# Reshaping a minibinder against a VapC family toxin

A tryptophan, accompanied by leucines and prolines, marked the binding site on this target, a VapC family toxin of a type II toxin-antitoxin system from Verrucomicrobiota. Elsewhere the site offered polar groups, including an aspartate, a serine and a histidine.

Target sequence: MPMILLDTCTLLWLAMEPQKLSAHASTTLDQASIVWISAISAFEIAQKHAKGKLLLPLSPREWIETAMASHQLRLLPLDLESAVAAAALPNHHADPFDRLLIATAMHHQLTLVTPDPHIHAYPNLSTTW

Starting binder sequence: MKSTERKIRRFLFQLYMAAKAIAAGLPSEETAEYFAERLAELRKNDPEVYREIMRELRRLLSR

Here is the predicted structure of the unmutated complex.
């Protein structure tokens, strides 16, 4: 059973718009031994909500806690190695949140569940959708 | 945790989030239609599970 990391988009869709998950991503989520989310996704969600760029039906803290409890997600903190490695990634993707998630998945040997074809293009990264 | 229990729990909280979004006036017609269809299927195919899910949803929304 693989251990997986959700990107922020997949987390949002899992919690609020599950019709947007691919059949394969949904099956992977149902069968995974551990489903991780990153503290970086928590920060991205809270920051975008504070800026009015993400609408949530609950406060960001309540939303994240409910999603974690409801979908049995574990929170992975950002470690020094992942944070530094993100800056050195090839320039396939400019978004700093996504670069941190990619580096986290590489460092912890997690499969990143993401619809983003630019993330799938990274070498030495396990991805699925 | 058992895969079947995980799927039921996941669906319940997806419904909860959808209901909260509707109450907050967030645009989500596609999502509302998705859940309406899934609920109609559940009610037809497994009415005991449907009733339990609706009972739990009402309980969560009353908080």
């Amino acid at each position: 059973m693989p251990m997986i990391l959700l990107d922020t988009c997949t987390l949002l869709w899992l919690a609020m718009e599950p019709q947007k998950l691919s059949a394969h991503a949904s099956t992977t989520l149902d069968q995974a031994s551990i489903v991780w989310i990153s503290a970086i996704s928590a920060f991205e969600i809270a920051q975008k909500h504070a800026k009015g760029k993400l609408l949530l039906p609950l406060s960001p803290r309540e939303w994240i806690e409910t999603a974690m409890a409801s979908h049995q997600l574990r929170l992975l903190p950002l470690d020094l190695e992942s944070a530094v490695a993100a800056a050195a990634l090839p320039n396939h993707h400019a978004d700093p949140f996504d670069r941190l998630l990619i580096a986290t998945a590489m460092h912890h040997q997690l499969t990143l569940v993401t619809p983003d074809p630019h993330i799938h293009a990274y070498p030495n990264l396990s991805t699925t959708w | 945790m058992k895969s079947t229990e995980r799927k039921i729990r996941r669906f319940l909280f997806q419904l909860y989030m959808a209901a909260k979004a509707i109450a907050a006036g967030l645009p989500s017609e596609e999502t509302a239609e998705y859940f309406a269809e899934r609920l109609a299927e559940l009610r037809k195919n497994d009415p005991e599970v449907y009733r339990e899910i609706m009972r739990e949803l009402r309980r969560l929304l009353s908080r």

The 63-residue binder laid its first helix across the site, from target D30 past W63 to P57. The loop that followed rested on target L55 through P57, and the second helix met target P18 and Q19. All structures and binding effects described here were computed, and would need confirming by experiment. Each round was built on, and compared with, the best design so far, called the current lead.

## Round 1: Q14I

Binder Q14, in the first helix, hydrogen-bonded to the backbone of target L14 and lay against P18 and H71. Replacing it with isoleucine was predicted to weaken binding greatly, and no reliable binding arrangement emerged. Isoleucine's side chain cannot form hydrogen bonds, so the replacement probably left a target backbone group without its partner.

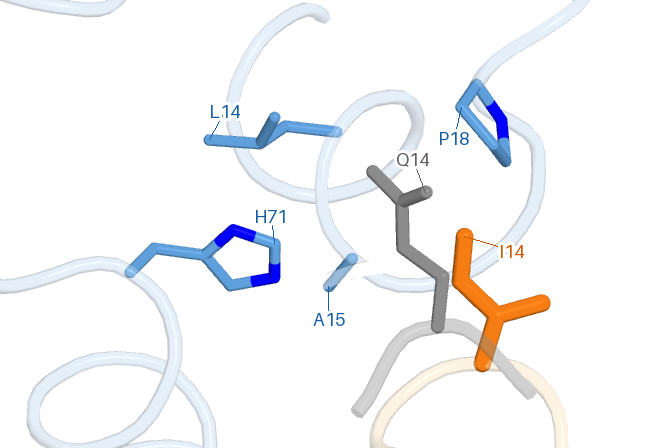
Q14I beside target L14, A15, P18 and H71, with the old side chain gray, the new one orange and target residues blue. Throughout, dashed lines are the polar contacts of just the one model drawn; the description keeps to bonds found in a majority of the models.

## Round 2: R9T/K20I

Both replacements fell in the first helix, where R9 bonded to the backbone of target A69 and touched S70, and K20 rested on target P57. Predicted binding weakened sharply, and the pair was discarded. The binder could not be placed with confidence, leaving no contacts to show which replacement was responsible.

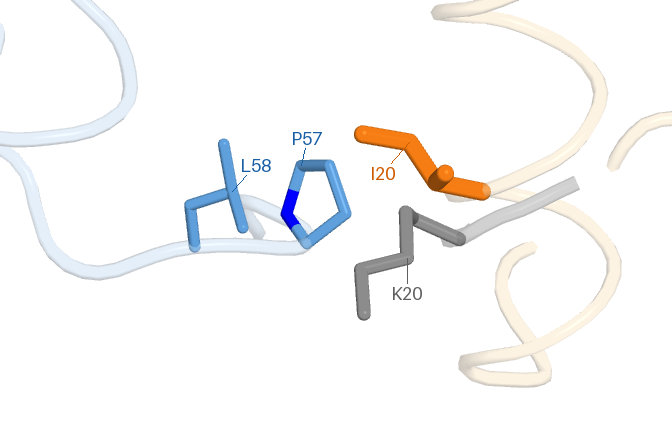
K20I near target P57 and L58.

## Round 3: K7Q/E37R

K7 in the first helix lay against target D30, while E37 in the second had no lasting contact. Together, the replacements were predicted to strengthen binding, and the variant became the current lead.

Q7 stayed against target D30 and added a hydrogen bond to it, although binder Q14 lost contact with target H71. R37 remained off the interface. A well-placed amide may have suited the aspartate better than a flexible lysine, but neither replacement was tested alone.

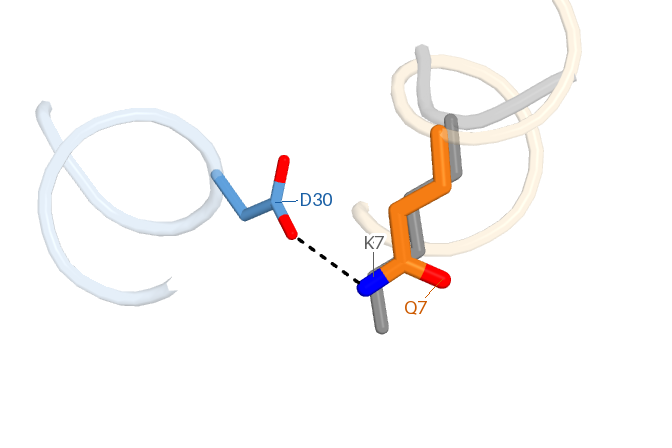
K7Q beside target D30.

## Round 4: L26Y/T31M/Y34I

Loop residue L26 covered target L55, L56 and P57. In the second helix, T31 hydrogen-bonded to target Q19, and Y34 touched target P18 and Q19. The triple replacement was predicted to weaken binding severely and was dropped. It gave no dependable complex. A bulkier loop residue, a lost hydroxyl or a missing aromatic ring could each have contributed.

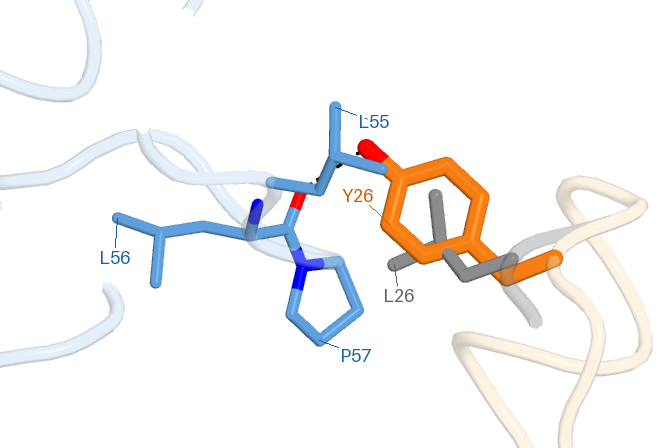
L26Y with target L55, L56 and P57.

## Round 5: P27L/F35V/R38K

P27 in the loop grazed target L55, F35 in the second helix leaned on target P18, and R38 had no regular partner. Replacing all three left predicted binding about the same, so the current lead stood.

None of the new residues held a steady contact. Binder R10 lost its hydrogen bond to target H71, while binder F13 gained packing against target A15, T66 and A67, perhaps offsetting the losses.

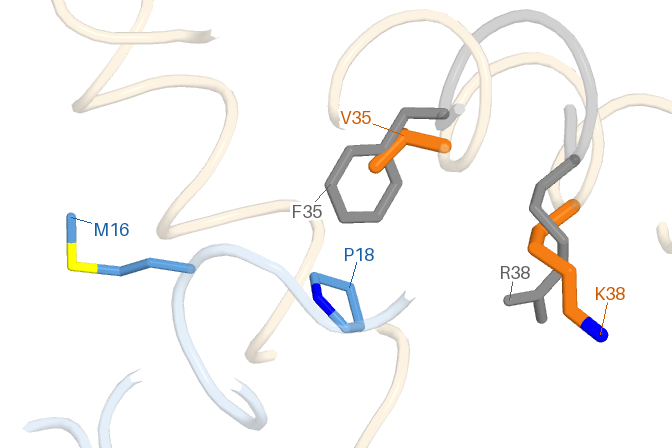
F35V/R38K near target M16 and P18.

## Round 6: M17F/A21S

In the first helix, M17 nestled against target L58, W63 and T66, and A21 brushed target P57. The replacements made little difference to predicted binding and were not kept.

F17 retained methionine's partners and also reached target A15, M16 and A67, while S21 remained marginal. This largely nonpolar patch apparently accommodated a ring, though the wider contact brought the pair no net benefit.

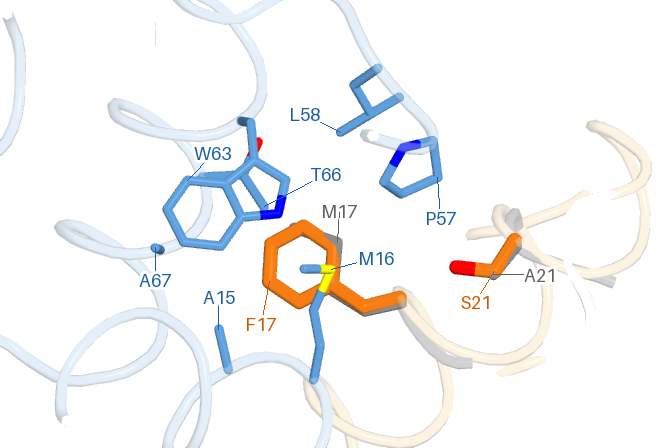
M17F/A21S among target A15, M16, P57, L58, W63, T66 and A67.

## Round 7: K20R

Arginine replaced the binder lysine that rested on target P57, preserving its positive charge. This was predicted to weaken binding, and lysine stayed.

R20 only skimmed target P57 and L58, and binder R10 lost its hydrogen bond to target H71. In this background, the larger side chain may have disturbed the seating of the helix.

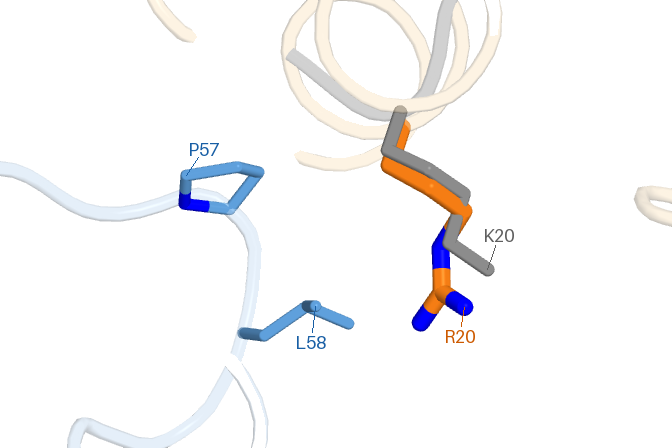
K20R next to target P57 and L58.

## Round 8: E5P/R6K/A24Q

E5 and A24, at opposite ends of the first helix, had no steady partners, whereas R6 bonded to the backbone of target D30 and A32. The combination was predicted to strengthen binding and was carried forward.

K6 bonded to the backbone of target L29 and D30 and lay against D30. Q24 reached target P57 with both packing and a backbone hydrogen bond, and binder R9 gained a bond to the backbone of target S70. P5 made no steady contact. Securing both ends of the helix plausibly helped, though the credit could not be divided.

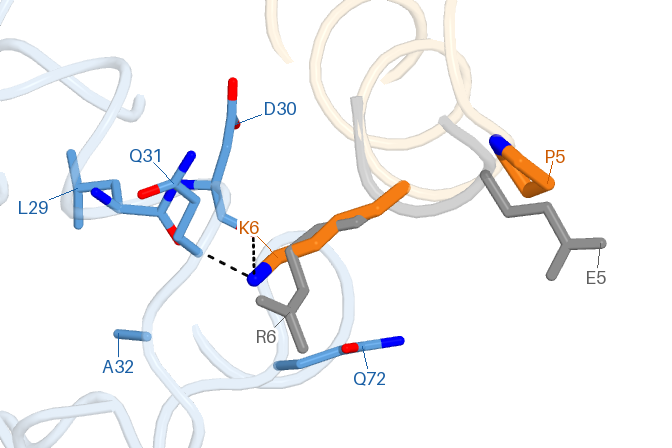
E5P/R6K with target L29, D30, Q31, A32 and Q72.

## Round 9: R9N/F13R/K20I

In the current lead, R9 bonded to the backbone of target A69 and S70, first-helix F13 touched target S70, and binder K20 met target P57. A large weakening of binding was predicted for these replacements, which were rejected.

N9 lost steady contact, R13 stayed on target S70, and I20 touched target P57 and L58. Despite some packing gains elsewhere, binder K6, Q7 and R10 lost interactions with target L29, D30 and L14, respectively, suggesting that the start of the helix had loosened.

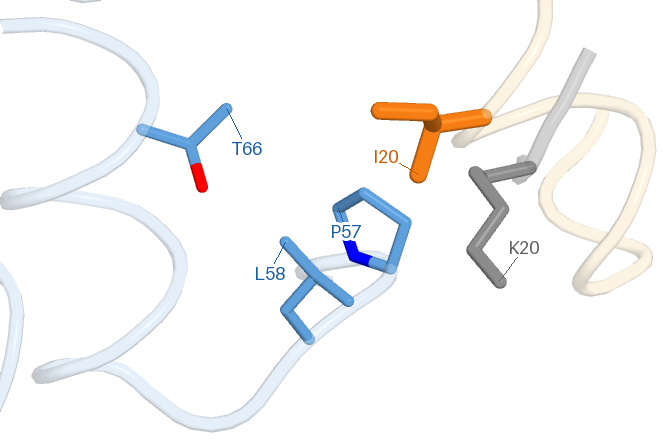
K20I with target P57, L58 and T66.

## Round 10: K6E/Q7K

Binder K6 bonded to the backbone of target L29 and D30, and binder Q7 also bonded to that aspartate. With glutamate and lysine in their places, predicted binding was far weaker, and the current lead was retained.

No trustworthy arrangement was found. Glutamate cannot donate hydrogen bonds to backbone carbonyls and may have been repelled by target D30, although losing the glutamine could also have mattered.

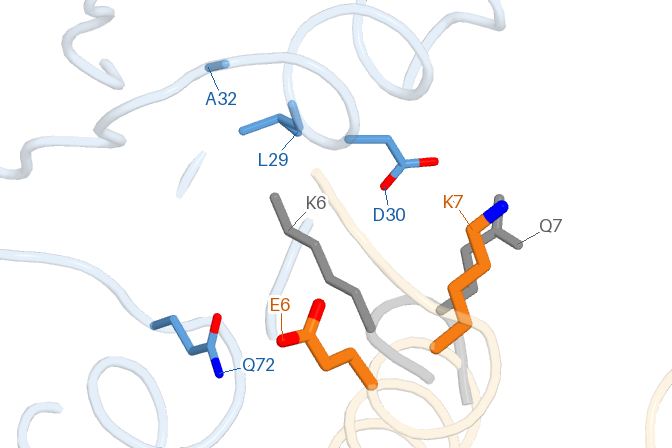
K6E/Q7K near target L29, D30, A32 and Q72.

## Round 11: F13G/K20R

This round removed the binder ring that touched target S70 and put arginine in place of the lysine on target P57. The pair was predicted to strengthen binding and became the current lead.

G13 hardly reached target S70, and R20 lay on target P57. Binder K6 and R10 gained bonds to the backbone of target A32 and H71, respectively, while binder R9 traded its bond to target S70 for packing. Since K20R alone had been unfavorable, removing the ring may have let the helix settle differently, but the round 8 replacements had also changed the background.

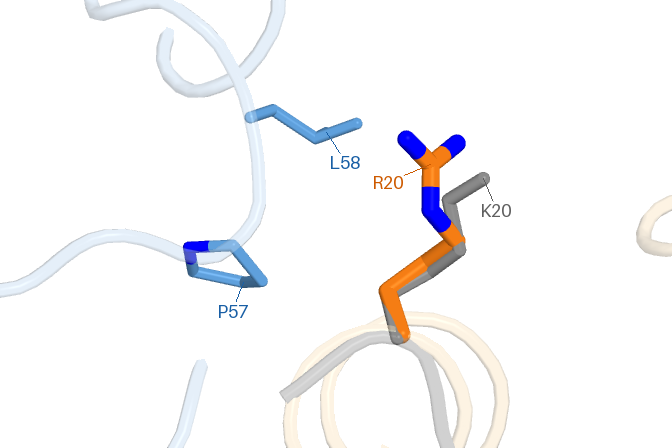
K20R alongside target P57 and L58.

## Round 12: R9E/L26I

Binder R9 now rested on target S70, and binder L26 on target L55 and P57. Predicted binding was essentially unchanged by the replacements, and neither was adopted.

E9 kept the serine contact, I26 added target L56, and binder K6 lost its bond to target A32. The tolerated charge reversal suggested that position 9 did not require a positive charge.

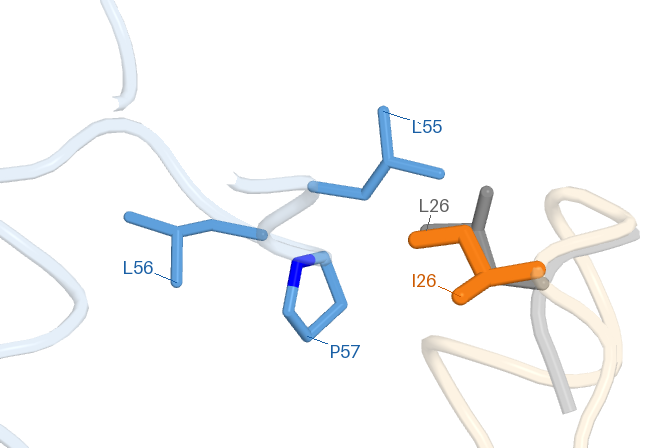
L26I beside target L55, L56 and P57.

## Round 13: R9L/R10T/L26V

R10, in the first helix, formed a salt bridge with target D30, touched L14 and H71, and hydrogen-bonded to H71. Binder R9 lay on target S70, and binder L26 on target L55 and P57. Replacing the three was predicted to weaken binding greatly, and the variant was set aside.

T10 held only a bond to the backbone of target S70, L9 scarcely met that serine, and V26 kept just target L55. Binder K6 and Q7 also lost contacts. Thinning several parts of the interface at once was the likely cause.

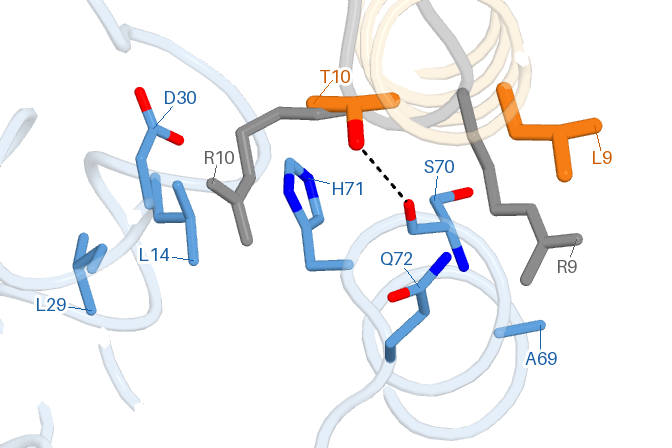
R9L/R10T among target L14, L29, D30, A69, S70, H71 and Q72.

## Round 14: R10A/E30D/T31S

Alanine replaced the arginine that engaged target L14, D30 and H71. In the second helix, binder E30 had grazed target Q19 and K20, and binder T31 had bonded to target Q19. Predicted binding held roughly level, and the current lead remained.

A10 made a backbone-to-backbone hydrogen bond with target S70, S31 bonded to the backbone of target M16, and binder D30 brushed target Q19. Binder K6 and Q7 lost contacts, while binder M17 and P27 gained them. Such gains may have compensated for the arginine, which appeared dispensable in this combination.

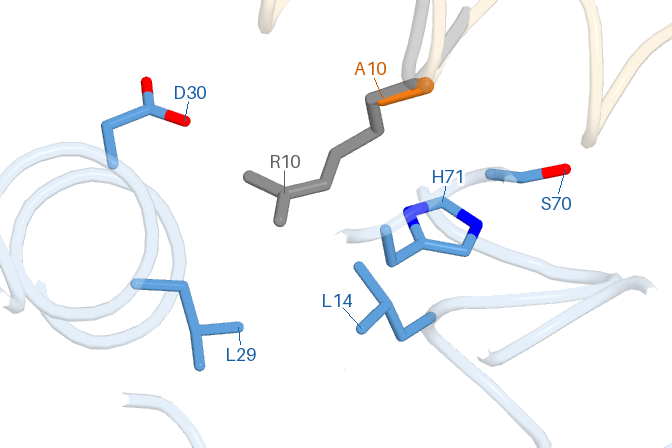
R10A with target L14, L29, D30, S70 and H71.

## Round 15: E30D

Binder E30, at the fringe of target Q19 and K20, was next shortened on its own. No appreciable change in binding was predicted, and glutamate was kept.

The aspartate still grazed target Q19. Binder M17 again picked up target M16, and binder P27 target L55, so those gains required neither of the other round 14 replacements. An acid of either length seemed acceptable at this edge.

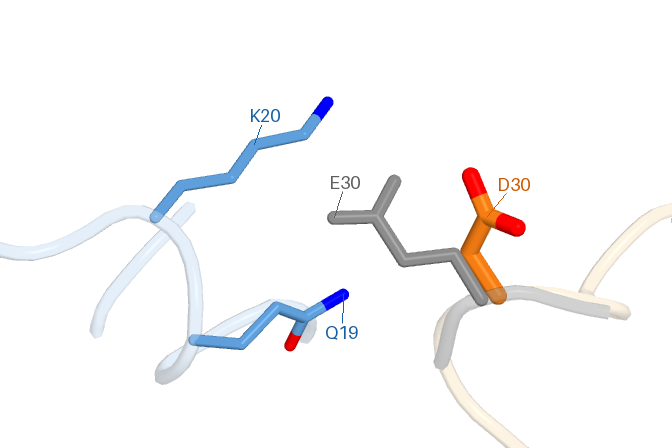
E30D near target Q19 and K20.

## Round 16: A21G

Glycine replaced binder A21, which lay just within reach of target P57. Removing this methyl group was predicted to strengthen binding, giving a new current lead.

G21 itself remained marginal, but binder M17 gained target P57 and A67. Binder R20 moved from target P57 to L58, and binder Q24 let go of target P57. The extra room may have allowed methionine to fit the nonpolar patch more closely, outweighing those losses.

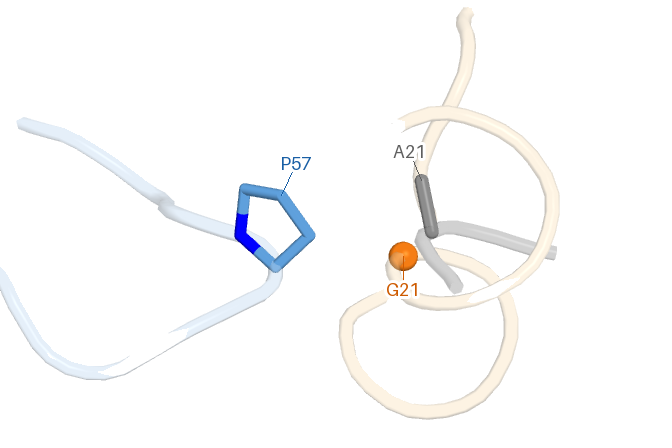
A21G beside target P57.

## Round 17: R9E/R20K/L26I

Here binder R9 bonded to the backbone of target A69 and touched S70, R20 lay on target L58, and L26 covered target L55 and L56. The replacements were predicted neither to strengthen nor to weaken binding noticeably, and were not retained.

E9 kept target S70, binder K20 kept target L58, and I26 added target P57. That addition may have balanced the loss of the backbone bond and of a contact between binder T31 and target E17.

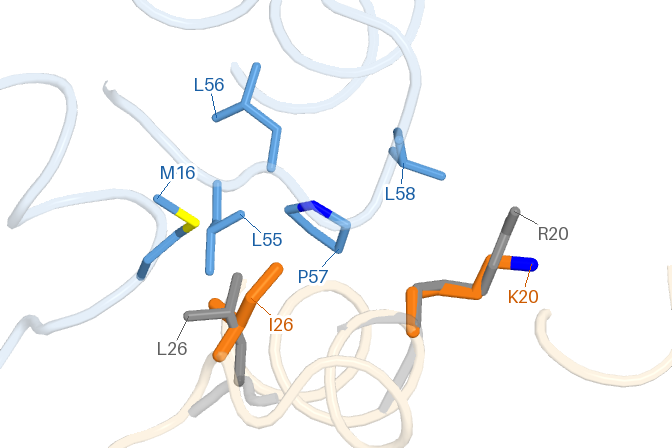
R20K/L26I with target M16, L55, L56, P57 and L58.

## Round 18: R9S/R20K/L26I

Serine replaced the arginine at target A69 and S70, accompanied by the same replacements facing target L55, L56 and L58. Once more, predicted binding stayed close to that of the current lead.

S9 bonded to the backbone of target S70, and the other contacts changed as in round 17. A small hydroxyl side chain could apparently stand in for arginine here.

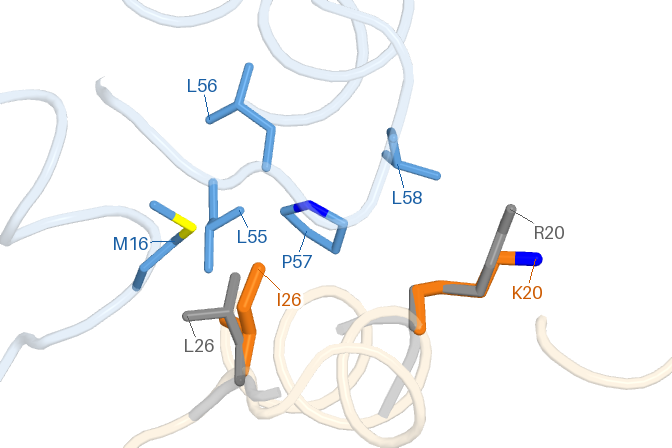
R20K/L26I in the R9S variant, near target M16, L55, L56, P57 and L58.

## What this target wants from a binder

The best design came from round 16 and carried E5P/R6K/K7Q/F13G/K20R/A21G/A24Q/E37R. Together these replacements were predicted to strengthen binding greatly over the start, with a confidently modelled interface.

Final binder sequence: MKSTPKQIRRFLGQLYMAARGIAQGLPSEETAEYFARRLAELRKNDPEVYREIMRELRRLLSR

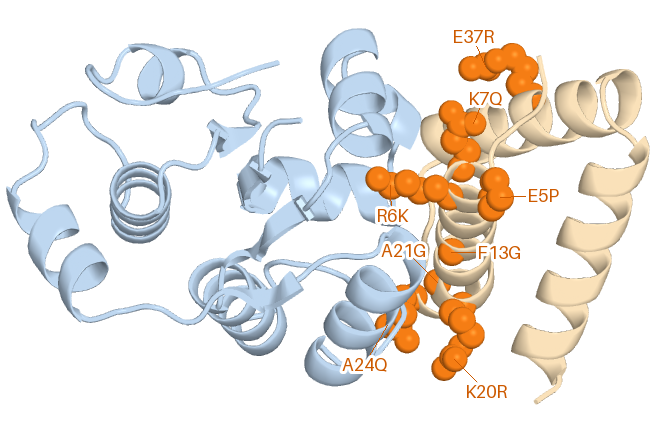
The final complex, with the target pale blue, the binder pale orange and side chains that differ from the start as orange spheres.

Along the first helix, the predictions favored hydrogen-bond donors at binder positions 6 and 7, facing target L29 and D30, and glutamine at 14, facing the backbone of target L14. They also favored a large nonpolar residue at 17, methionine or phenylalanine, against target L58, W63 and T66. Small residues suited the positions nearby: glycine at 21 helped on its own, and glycine at 13 was favorable together with arginine at 20. Binder R9 and R10 contributed polar contacts, yet each could be exchanged in some combinations.

Beyond that helix, leucine or isoleucine at binder position 26 covered target L55 and L56, while binder T31, Y34 and F35 met the surface around target P18 and Q19. Position 31 tolerated serine and position 35 valine, each alongside other replacements.

The predictions argued most directly against isoleucine at 14. They also disfavored combinations that placed an acid at 6 or isoleucine at 20, shortened 9, 10 and 26 together, or replaced 26, 31 and 34 at once, although no single replacement in those groups was isolated as the cause.